# Substitutions in an antibody Fv against a cytochrome c domain

The target is a cytochrome c domain-containing protein from Alcaligenaceae: MKKYLAVAATCLFAVSGQAHADEQGKTLFASSAKPIACAVCHTLADAGSAGAIGPDLDELQPSKEQILKVMKEGMGAMPSFAQTLSDEERDAIATYVSSVAGQ

The starting binder is an antibody Fv: VH: QVQLVQSGAEVKKPGASVKVSCKASGYTSKNLNIHWVRQAPGQGLEWIGYILPTVPFTYYNQKFKNRVTMTRDTSTSTAYMELSRLRSEDTAVYYCARFVHIGHTDVYYFDIWGQGTTLTVSS VL: DIQMTQSPSSLSASVGDRVTITCKASQSAHLYKKNRINWYQQKPGKAPKLLIYAAGNLASGVPSRFSGSGSGTDFTLTISPVQAEDFATYYCQQDYQSNITFGAGTKLELK

Computed backbone of the complex, before any changes:
Amino acid sequence: MKKYLAVAATCLFAVSGQAHADEQGKTLFASSAKPIACAVCHTLADAGSAGAIGPDLDELQPSKEQILKVMKEGMGAMPSFAQTLSDEERDAIATYVSSVAGQ
Amino acid sequence: QVQLVQSGAEVKKPGASVKVSCKASGYTSKNLNIHWVRQAPGQGLEWIGYILPTVPFTYYNQKFKNRVTMTRDTSTSTAYMELSRLRSEDTAVYYCARFVHIGHTDVYYFDIWGQGTTLTVSS
Amino acid sequence: DIQMTQSPSSLSASVGDRVTITCKASQSAHLYKKNRINWYQQKPGKAPKLLIYAAGNLASGVPSRFSGSGSGTDFTLTISPVQAEDFATYYCQQDYQSNITFGAGTKLELK
């Protein structure tokens, strides 16, 4: 009982930190990313998005590294977000997407 | 099948503007990512930019950023490209084209092209 | 931006020949285990037509005499054997970056 409480507190603190980053990334993905929200183009079930202009992220299941690279450089019809999102904002989106895609 | 039908040829003087239309048939405009590409006589293909089908988001080649405006009318499934302050070097065939990916992959290409709109800019 | 250097600018061939057209990207066009180079054919007065996607994949309805190869920065389009309907201009195109670029084109002419 007491051992589980200590483990639970550690997990809650780590989950709380990850949930905050996921929540910032989710908000950016769904609505607030500039110049355009990711949800307009992408399907991601956790975000409730069904955009079909770009790849379905639940099927593609990109790594955090791949998401960061594409957001910074752009790819095809996907614009670069290097000048419109901060490093922190891009990291939040990449963390969120990589943690929820395919779930 | 999806077809892209463009407006007819235009003759303009330097300093004028032109607006070219691209109407999609056999498909809803909500899912068409329309790009514009031009080709000067005897020259290669030059990408101009695109407009998204669901929101008024555009992305332009920096060369054209200050002179091009792309718009759309979802009720008529029509995309438009307007080029202002025309110069003789803007003489070209202007194509609209659909840029798509294969299934759920991230591989993209231009699969359907309009017939082209010839613009002549001369004094 | 990725620049696409295409060579030769033109070549002459006879029906039955093997021809190779090259396209060099100014930096690697490889992402997600794919080379982001497409090839198009354009006949006079017509819009371009897709031949090859992702360096080596034949588009639907394109004859098997067309093939693509290459990786990283160096790509080729091969036509073997050349047919009468293949005299046209060929363009490579990258979709690795959002600013899409085409090669300058290679005109294949009847010798």
């Amino acid at each position: 009982m007491k051992k589980y409480l200590a483990v639970a507190a550690t997990c809650l603190f780590a989950v709380s930190g990850q949930a905050h980053a996921d929540e910032q990334g989710k908000t950016l993905f769904a609505s607030s990313a500039k110049p355009i929200a990711c949800a307009v183009c992408h399907t991601l079930a956790d975000a409730g998005s069904a955009g079909a202009i770009g790849p379905d992220l639940d099927e593609l299941q990109p790594s955090k590294e791949q998401i960061l690279k594409v957001m910074k450089e752009g790819m095809g019809a996907m614009p670069s977000f290097a000048q419109t999102l901060s490093d922190e904002e891009r990291d939040a989106i990449a963390t969120y997407v990589s943690s929820v895609a395919g779930q | 099948q999806v077809q892209l039908v463009q407006s007819g040829a235009e003759v303009k003087k330097p300093g004028a503007s032109v607006k070219v239309s691209c109407k999609a048939s056999g498909y809803t405009s909500k899912n068409l990512n329309i790009h514009w590409v031009r080709q000067a006589p005897g020259q290669g293909l030059e990408w101009i930019g695109y407009i998204l089908p669901t929101v008024p988001f555009t992305y332009y080649n920096q060369k054209f950023k200050n002179r091009v405006t792309m718009t759309r009318d979802t009720s008529t499934s029509t995309a438009y490209m307007e080029l202002s302050r025309l110069r003789s070097e803007d003489t070209a065939v202007y194509y609209c084209a659909r840029f798509v990916h294969i299934g759920h992959t991230d591989v993209y290409y231009f699969d359907i092209w309009g017939q082209g709109t010839t613009l002549t800019v001369s004094s | 931006d990725i620049q696409m250097t295409q060579s030769p600018s033109s070549l002459s061939a006879s029906v039955g020949d093997r021809v190779t057209i090259t396209c060099k990207a100014s930096q690697s066009a490889h992402l997600y285990k794919k080379n982001r180079i497409n090839w198009y054919q354009q006949k006079p007065g017509k819009a371009p037509k897709l031949l090859i996607y992702a360096a080596g994949n034949l588009a639907s309805g394109v004859p098997s005499r067309f093939s693509g190869s290459g990786s990283g920065t160096d790509f080729t389009l091969t036509i073997s054997p050349v047919q009468a309907e293949d005299f046209a201009t060929y363009y490579c195109q990258q979709d690795y970056q959002s600013n899409i670029t085409f090669g300058a084109g290679t005109k294949l002419e009847l010798k």

Binder residues are marked HC (heavy chain) or LC (light chain), and unmarked residues belong to the target. Numbering is sequential along each chain, not by an antibody scheme. Every structure and binding outcome here is a computed prediction, not a measurement.

## The site

The site consists mostly of loops. In CDR-H2, HC Leu52 and HC Pro53 rest on target Ile53, HC Phe57 covers Pro35, Ile36 and Pro79, and HC Tyr50 hydrogen-bonds to the Ala77 backbone. CDR-L1 gathers around Met75 and reaches the helical residues Gln66, Lys69 and Val70, while CDR-L3 meets Lys69, Glu73 and Gly76.

Each mutant is built on and compared with the template, the best design so far.

## LC Tyr32→Phe

LC Tyr32→Phe makes the Fv a stronger predicted binder. Removing the hydroxyl costs a hydrogen bond to the Gln66 backbone, but the ring keeps Gln66, Val70 and Met75 and adds Leu60 and Pro62. This largely nonpolar patch seems to reward wider packing more than a polar bond. The mutant becomes the template.

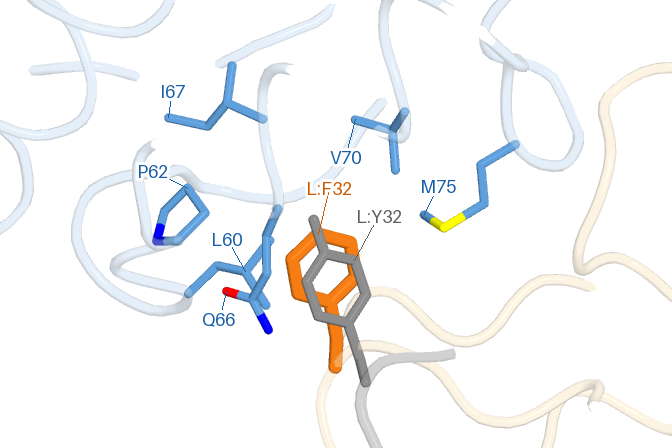
LC Tyr32→Phe, with the old side chain gray, the new one orange, and target Leu60, Pro62, Gln66, Ile67, Val70 and Met75 blue. Here and below, any dashes link polar atoms that lie close in one sampled model; some don't hold up in repeat predictions, and the text doesn't count them.

## LC Gln97→Arg

With LC Gln97→Arg, predicted binding improves. The glutamine's backbone hydrogen bond with Gly76 gives way to arginine packing against Glu73, whose negative charge plausibly suits it. Nearby, LC Ile100 gains contact with Gly76, and LC Tyr96 loses its bond to Lys69. The substitution is carried forward.

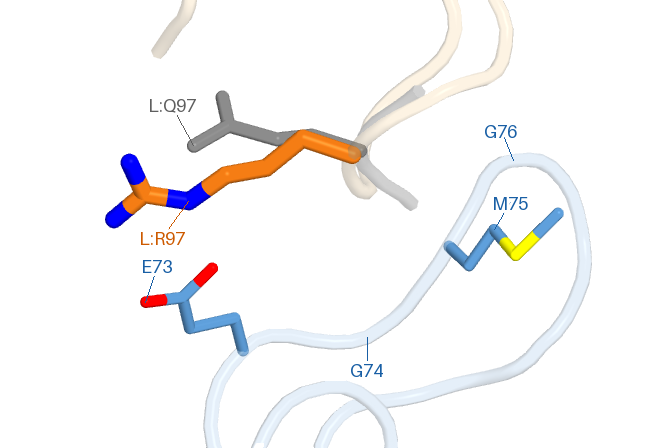
LC Gln97→Arg beside target Glu73, Gly74, Met75 and Gly76.

## HC Leu52→Ile

HC Leu52→Ile shifts modelled binding unfavorably. Both isomers touch Ile53, but HC Pro53 loses Ile53 and HC Val55 loses Val40, although HC Asn33 picks up Ile53. Branching closer to the backbone may disturb the fit of this loop, and leucine stays.

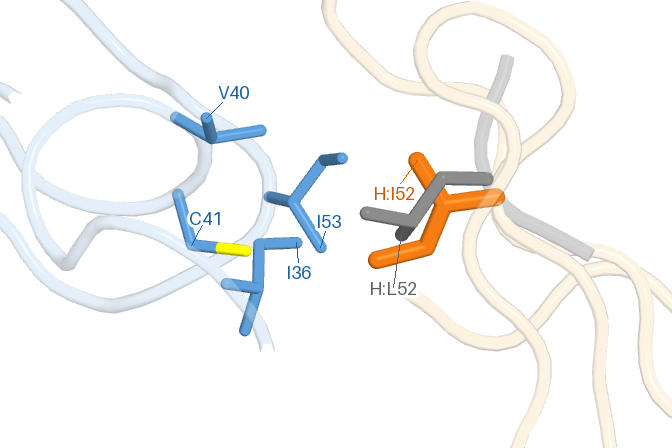
HC Leu52→Ile with target Ile36, Val40, Cys41 and Ile53.

## HC His104→Gly

With HC His104→Gly in place, the binder is predicted to match the template. The histidine only grazes Glu59 and glycine makes no lasting contact, so there seems to be little to lose. The template keeps histidine.

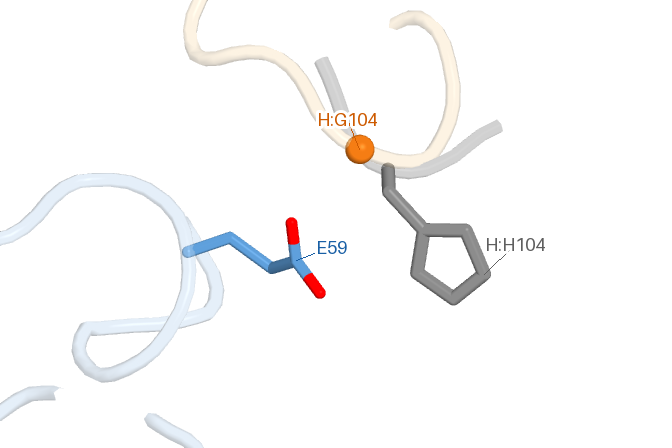
HC His104→Gly near target Glu59.

## LC Phe32→Tyr

LC Phe32→Tyr leaves a far weaker predicted binder. The hydrogen bond to the Gln66 backbone returns, and the contacts with Leu60 and Pro62 disappear. This reversal supports the inference that the patch prefers a ring without a hydroxyl. Phenylalanine stays.

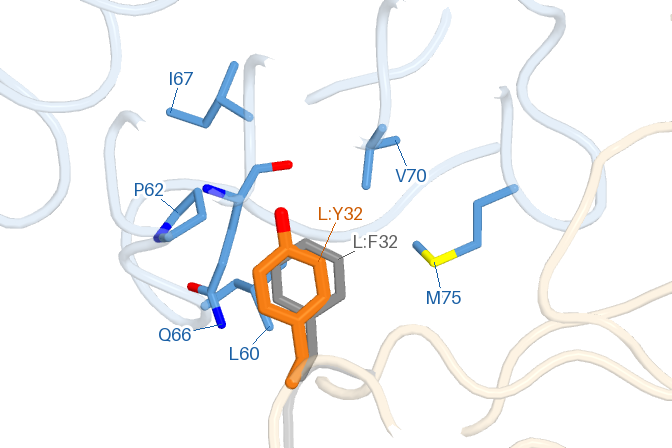
LC Phe32→Tyr among target Leu60, Pro62, Gln66, Val70 and Met75.

## LC Leu31→Asp

For LC Leu31→Asp, computed binding deteriorates sharply. Leucine lies against Lys69 and Met75, whereas aspartate keeps only Met75 and forms no salt bridge with the lysine. An unpaired carboxylate beside methionine probably pays heavily for shedding water. Leucine is retained.

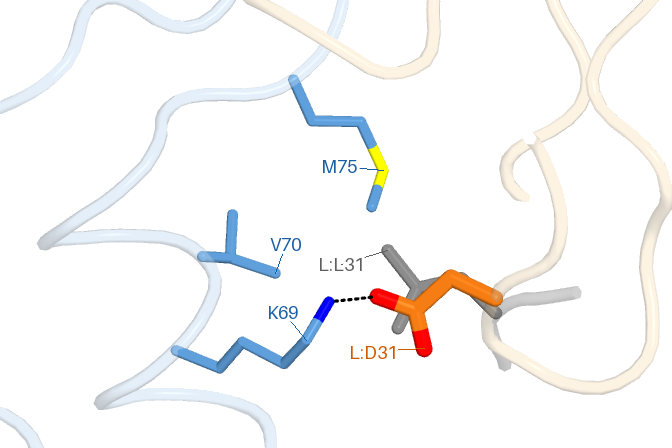
LC Leu31→Asp with target Lys69, Val70 and Met75.

## LC Asp95→Ser

Placed in the template, LC Asp95→Ser shifts predicted binding strongly for the worse. Both residues make the same backbone hydrogen bond with Gly76, so direct contacts do not explain the drop. LC Ser98 loses its bond to the Glu73 backbone and LC Ile100 leaves Gly76, hinting that aspartate helps shape CDR-L3. The mutant is set aside.

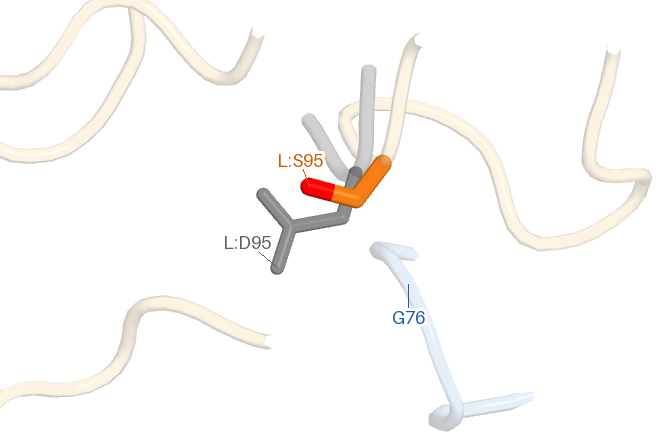
LC Asp95→Ser beside target Gly76.

## LC Arg36→Tyr

With LC Arg36→Tyr, the Fv is expected to outbind the template. Both side chains touch Met75, but an aromatic ring may suit methionine's sulfur better than a charged group does. LC Tyr96 also gains packing on Met75 and a backbone bond with Gly76, and HC His104 gains a backbone bond with Asp56. Although LC Phe32 loses Val70 and LC Ser98 loses Glu73 and Gly74, this becomes the template.

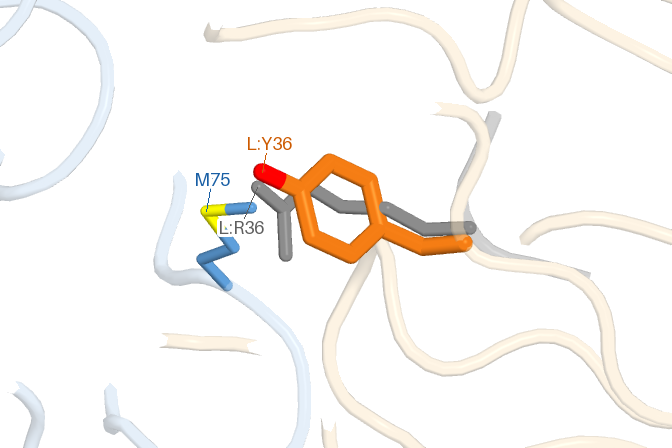
LC Arg36→Tyr beside target Met75.

## HC Asp106→Ala

HC Asp106→Ala gives a weaker binder in the model. Aspartate sits against Pro55, while the shorter alanine merely brushes Pro55 and Met75. The bond between HC His104 and Asp56 also goes, suggesting a looser fit of CDR-H3. Aspartate stays.

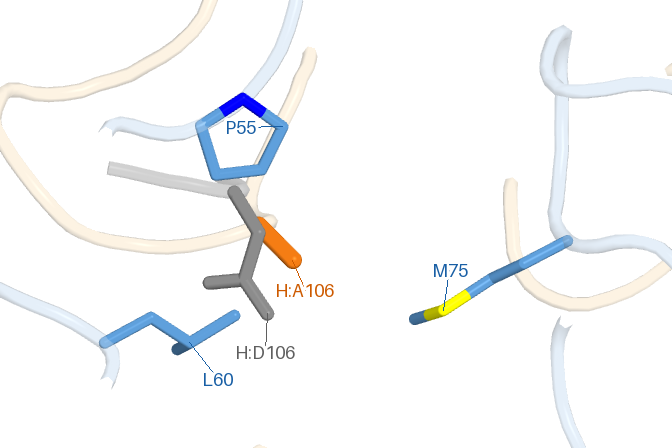
HC Asp106→Ala with target Pro55, Leu60 and Met75.

## HC His104→Gly in the current template

This time, HC His104→Gly makes predicted binding deteriorate. Histidine now packs against Asp56 as well as sharing a backbone hydrogen bond with it, and glycine keeps only the bond. A once-neutral substitution has become costly, probably because the side chain now has a contact to lose. Histidine is kept.

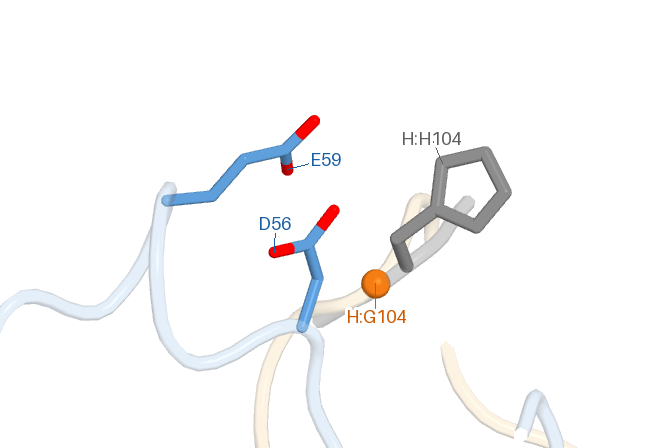
HC His104→Gly near target Asp56 and Glu59.

## LC Leu31→Phe

LC Leu31→Phe moves computed binding in an unfavorable direction. Leucine touches only Met75 in this template, and phenylalanine adds Gln66, Lys69 and Val70. However, LC Phe32 loses Leu60, and HC His101 and HC His104 lose their bonds to the Ala52 and Asp56 backbones. The larger ring may gain its contacts at the expense of the overall fit, and it is not adopted.

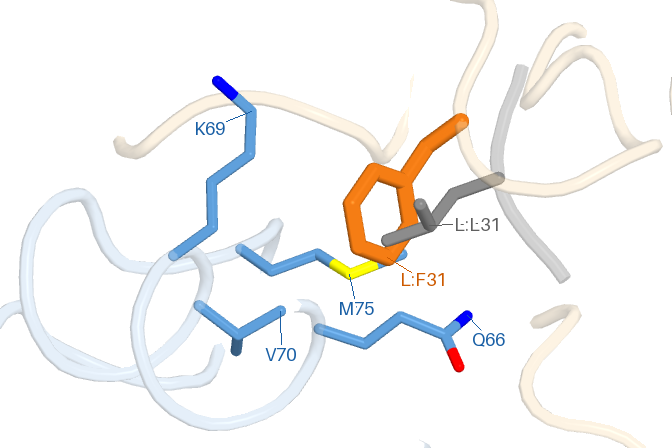
LC Leu31→Phe with target Gln66, Lys69, Val70 and Met75.

## HC Leu32→His

Carrying HC Leu32→His, the binder is predicted to underperform the template. Neither residue makes sustained contact with the target. HC Leu52 loses Cys41 while HC Asn31 gains Ala52, so the effect is probably indirect, perhaps through the shape of CDR-H1. Leucine stays.

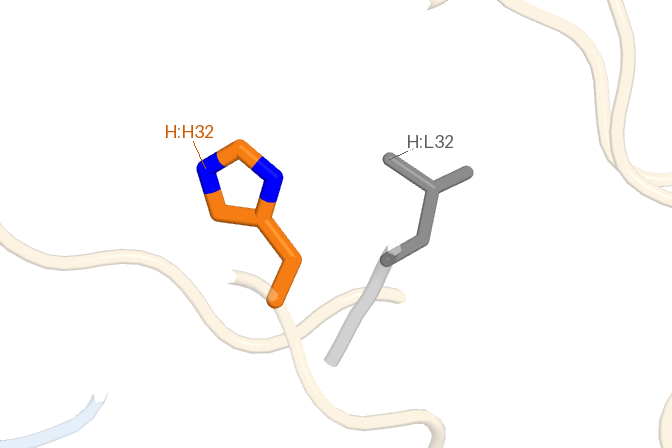
HC Leu32→His, with no target residue close enough to draw.

## HC Lys30→Thr

HC Lys30→Thr leaves the Fv about as good a predicted binder as before. Neither side chain engages the target, and no contacts change elsewhere. The template keeps lysine.

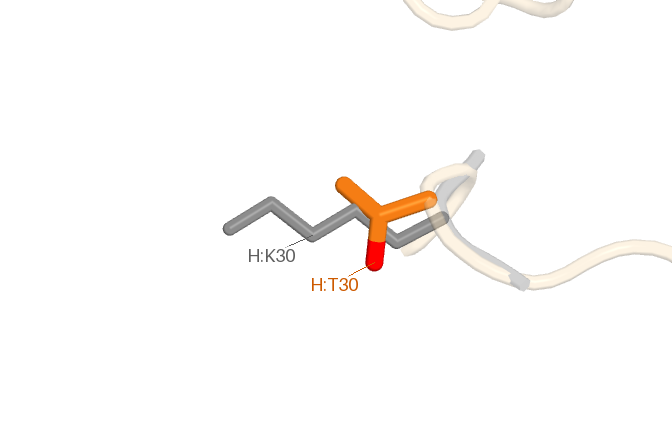
HC Lys30→Thr, with no target residue within drawing range.

## LC Ile100→Tyr

With LC Ile100→Tyr, modelled binding deteriorates greatly. Tyrosine preserves the packing on Gly76 and adds hydrogen bonds to the Gly76 and Ala77 backbones, yet HC Leu52 loses Cys41 and HC His104 loses its bond with Asp56. The extra bulk may displace the target more than the new bonds can repay. Isoleucine is retained.

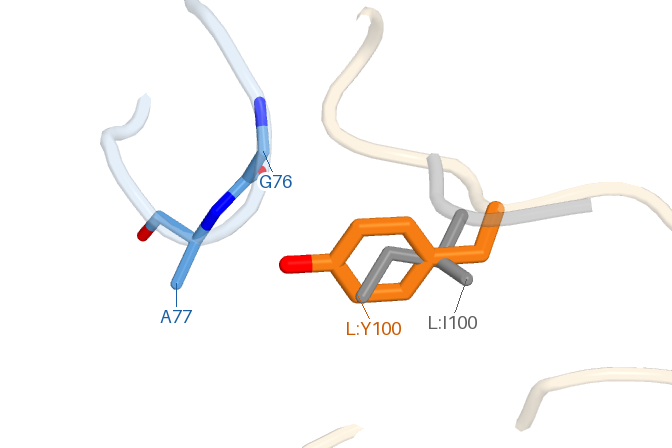
LC Ile100→Tyr beside target Gly76 and Ala77.

## LC Tyr36→Phe

LC Tyr36→Phe shifts predicted binding unfavorably. Either ring touches Met75, but the heavy chain's bonds to Ala52 and Asp56 disappear as HC Tyr108 settles against Ile53 and Gly54. The hydroxyl has no evident partner on the target, so it may help by positioning the binder's own loops. Tyrosine stays.

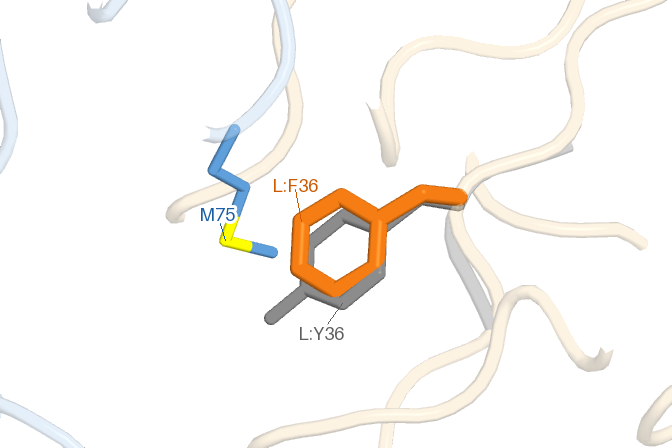
LC Tyr36→Phe beside target Met75.

## LC Lys34→Met

With LC Lys34→Met in place, the Fv is expected to bind less well than the template. Lysine only skims Leu60, and methionine has no stable contact, a difference that explains little. CDR-H3 again loses its bonds to Ala52 and Asp56 while HC Tyr108 engages Ile53 and Gly54, suggesting an indirect cost. Lysine is kept.

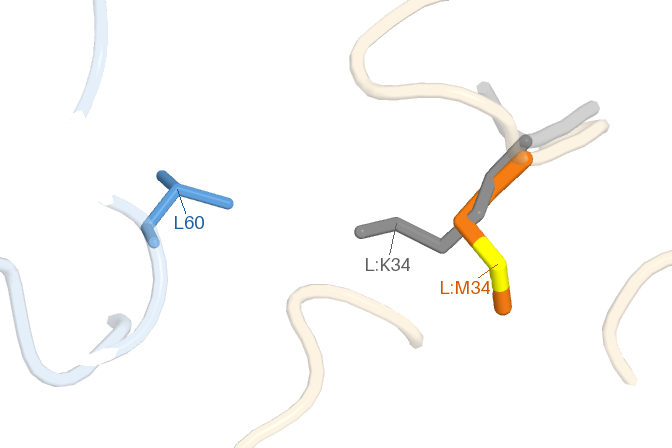
LC Lys34→Met near target Leu60.

## HC Phe99→Gln

HC Phe99→Gln leaves a much weaker predicted binder. Both residues make only marginal contact with Ala77. The same exchange of CDR-H3 contacts occurs as in the previous mutant, so it cannot by itself explain the larger loss. The ring may support the loop from within, and phenylalanine stays.

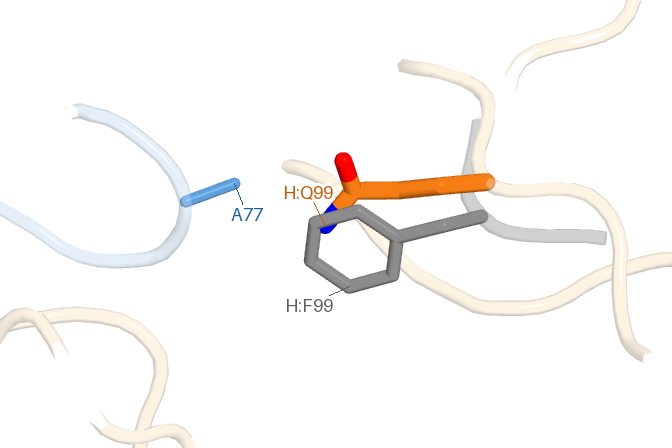
HC Phe99→Gln near target Ala77.

## The resulting design

The best design combines LC Tyr32→Phe, LC Gln97→Arg and LC Arg36→Tyr, and is predicted to bind far better than the starting Fv.

Its sequence is: VH: QVQLVQSGAEVKKPGASVKVSCKASGYTSKNLNIHWVRQAPGQGLEWIGYILPTVPFTYYNQKFKNRVTMTRDTSTSTAYMELSRLRSEDTAVYYCARFVHIGHTDVYYFDIWGQGTTLTVSS VL: DIQMTQSPSSLSASVGDRVTITCKASQSAHLFKKNYINWYQQKPGKAPKLLIYAAGNLASGVPSRFSGSGSGTDFTLTISPVQAEDFATYYCQQDYRSNITFGAGTKLELK

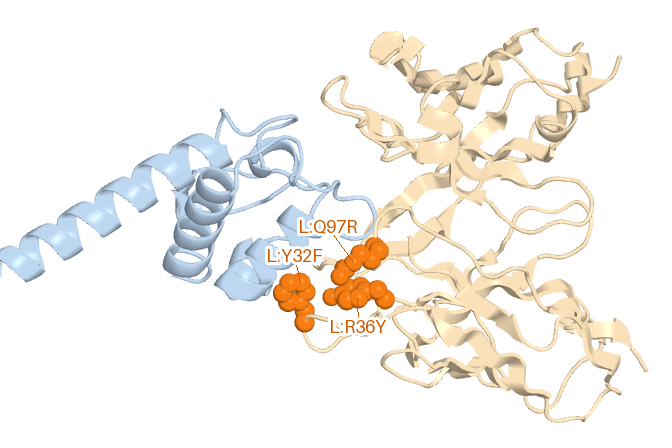
The whole final complex, with the target pale blue, the binder pale orange and the side chains that differ from the start as orange spheres.

## What this target wants from a binder

The predictions favor nonpolar and aromatic packing around target Met75. LC position 31 does better with leucine than with aspartate or phenylalanine. LC position 32 favors phenylalanine, which reaches Leu60 and Pro62, whereas LC position 36 favors tyrosine, so each hydroxyl has to be judged in its own setting. Arginine is favored at LC position 97, where the final model shows a salt bridge with Glu73 despite the like charge of nearby Lys69.

On the heavy chain, the models favor keeping HC Leu52 against Cys41 and Ile53, HC His104 against Asp56, and HC Asp106 against Pro55. HC Tyr50, HC Phe57 and HC Tyr59 supply aromatic contacts around Ala77 and Pro79, though no mutant tests them.

The predictions argue against large rings at LC Leu31 and LC Ile100, even when they add contacts. They also favor preserving LC Asp95, LC Lys34, HC Leu32 and HC Phe99, whose side chains have little contact with the target but may hold the binding loops in place.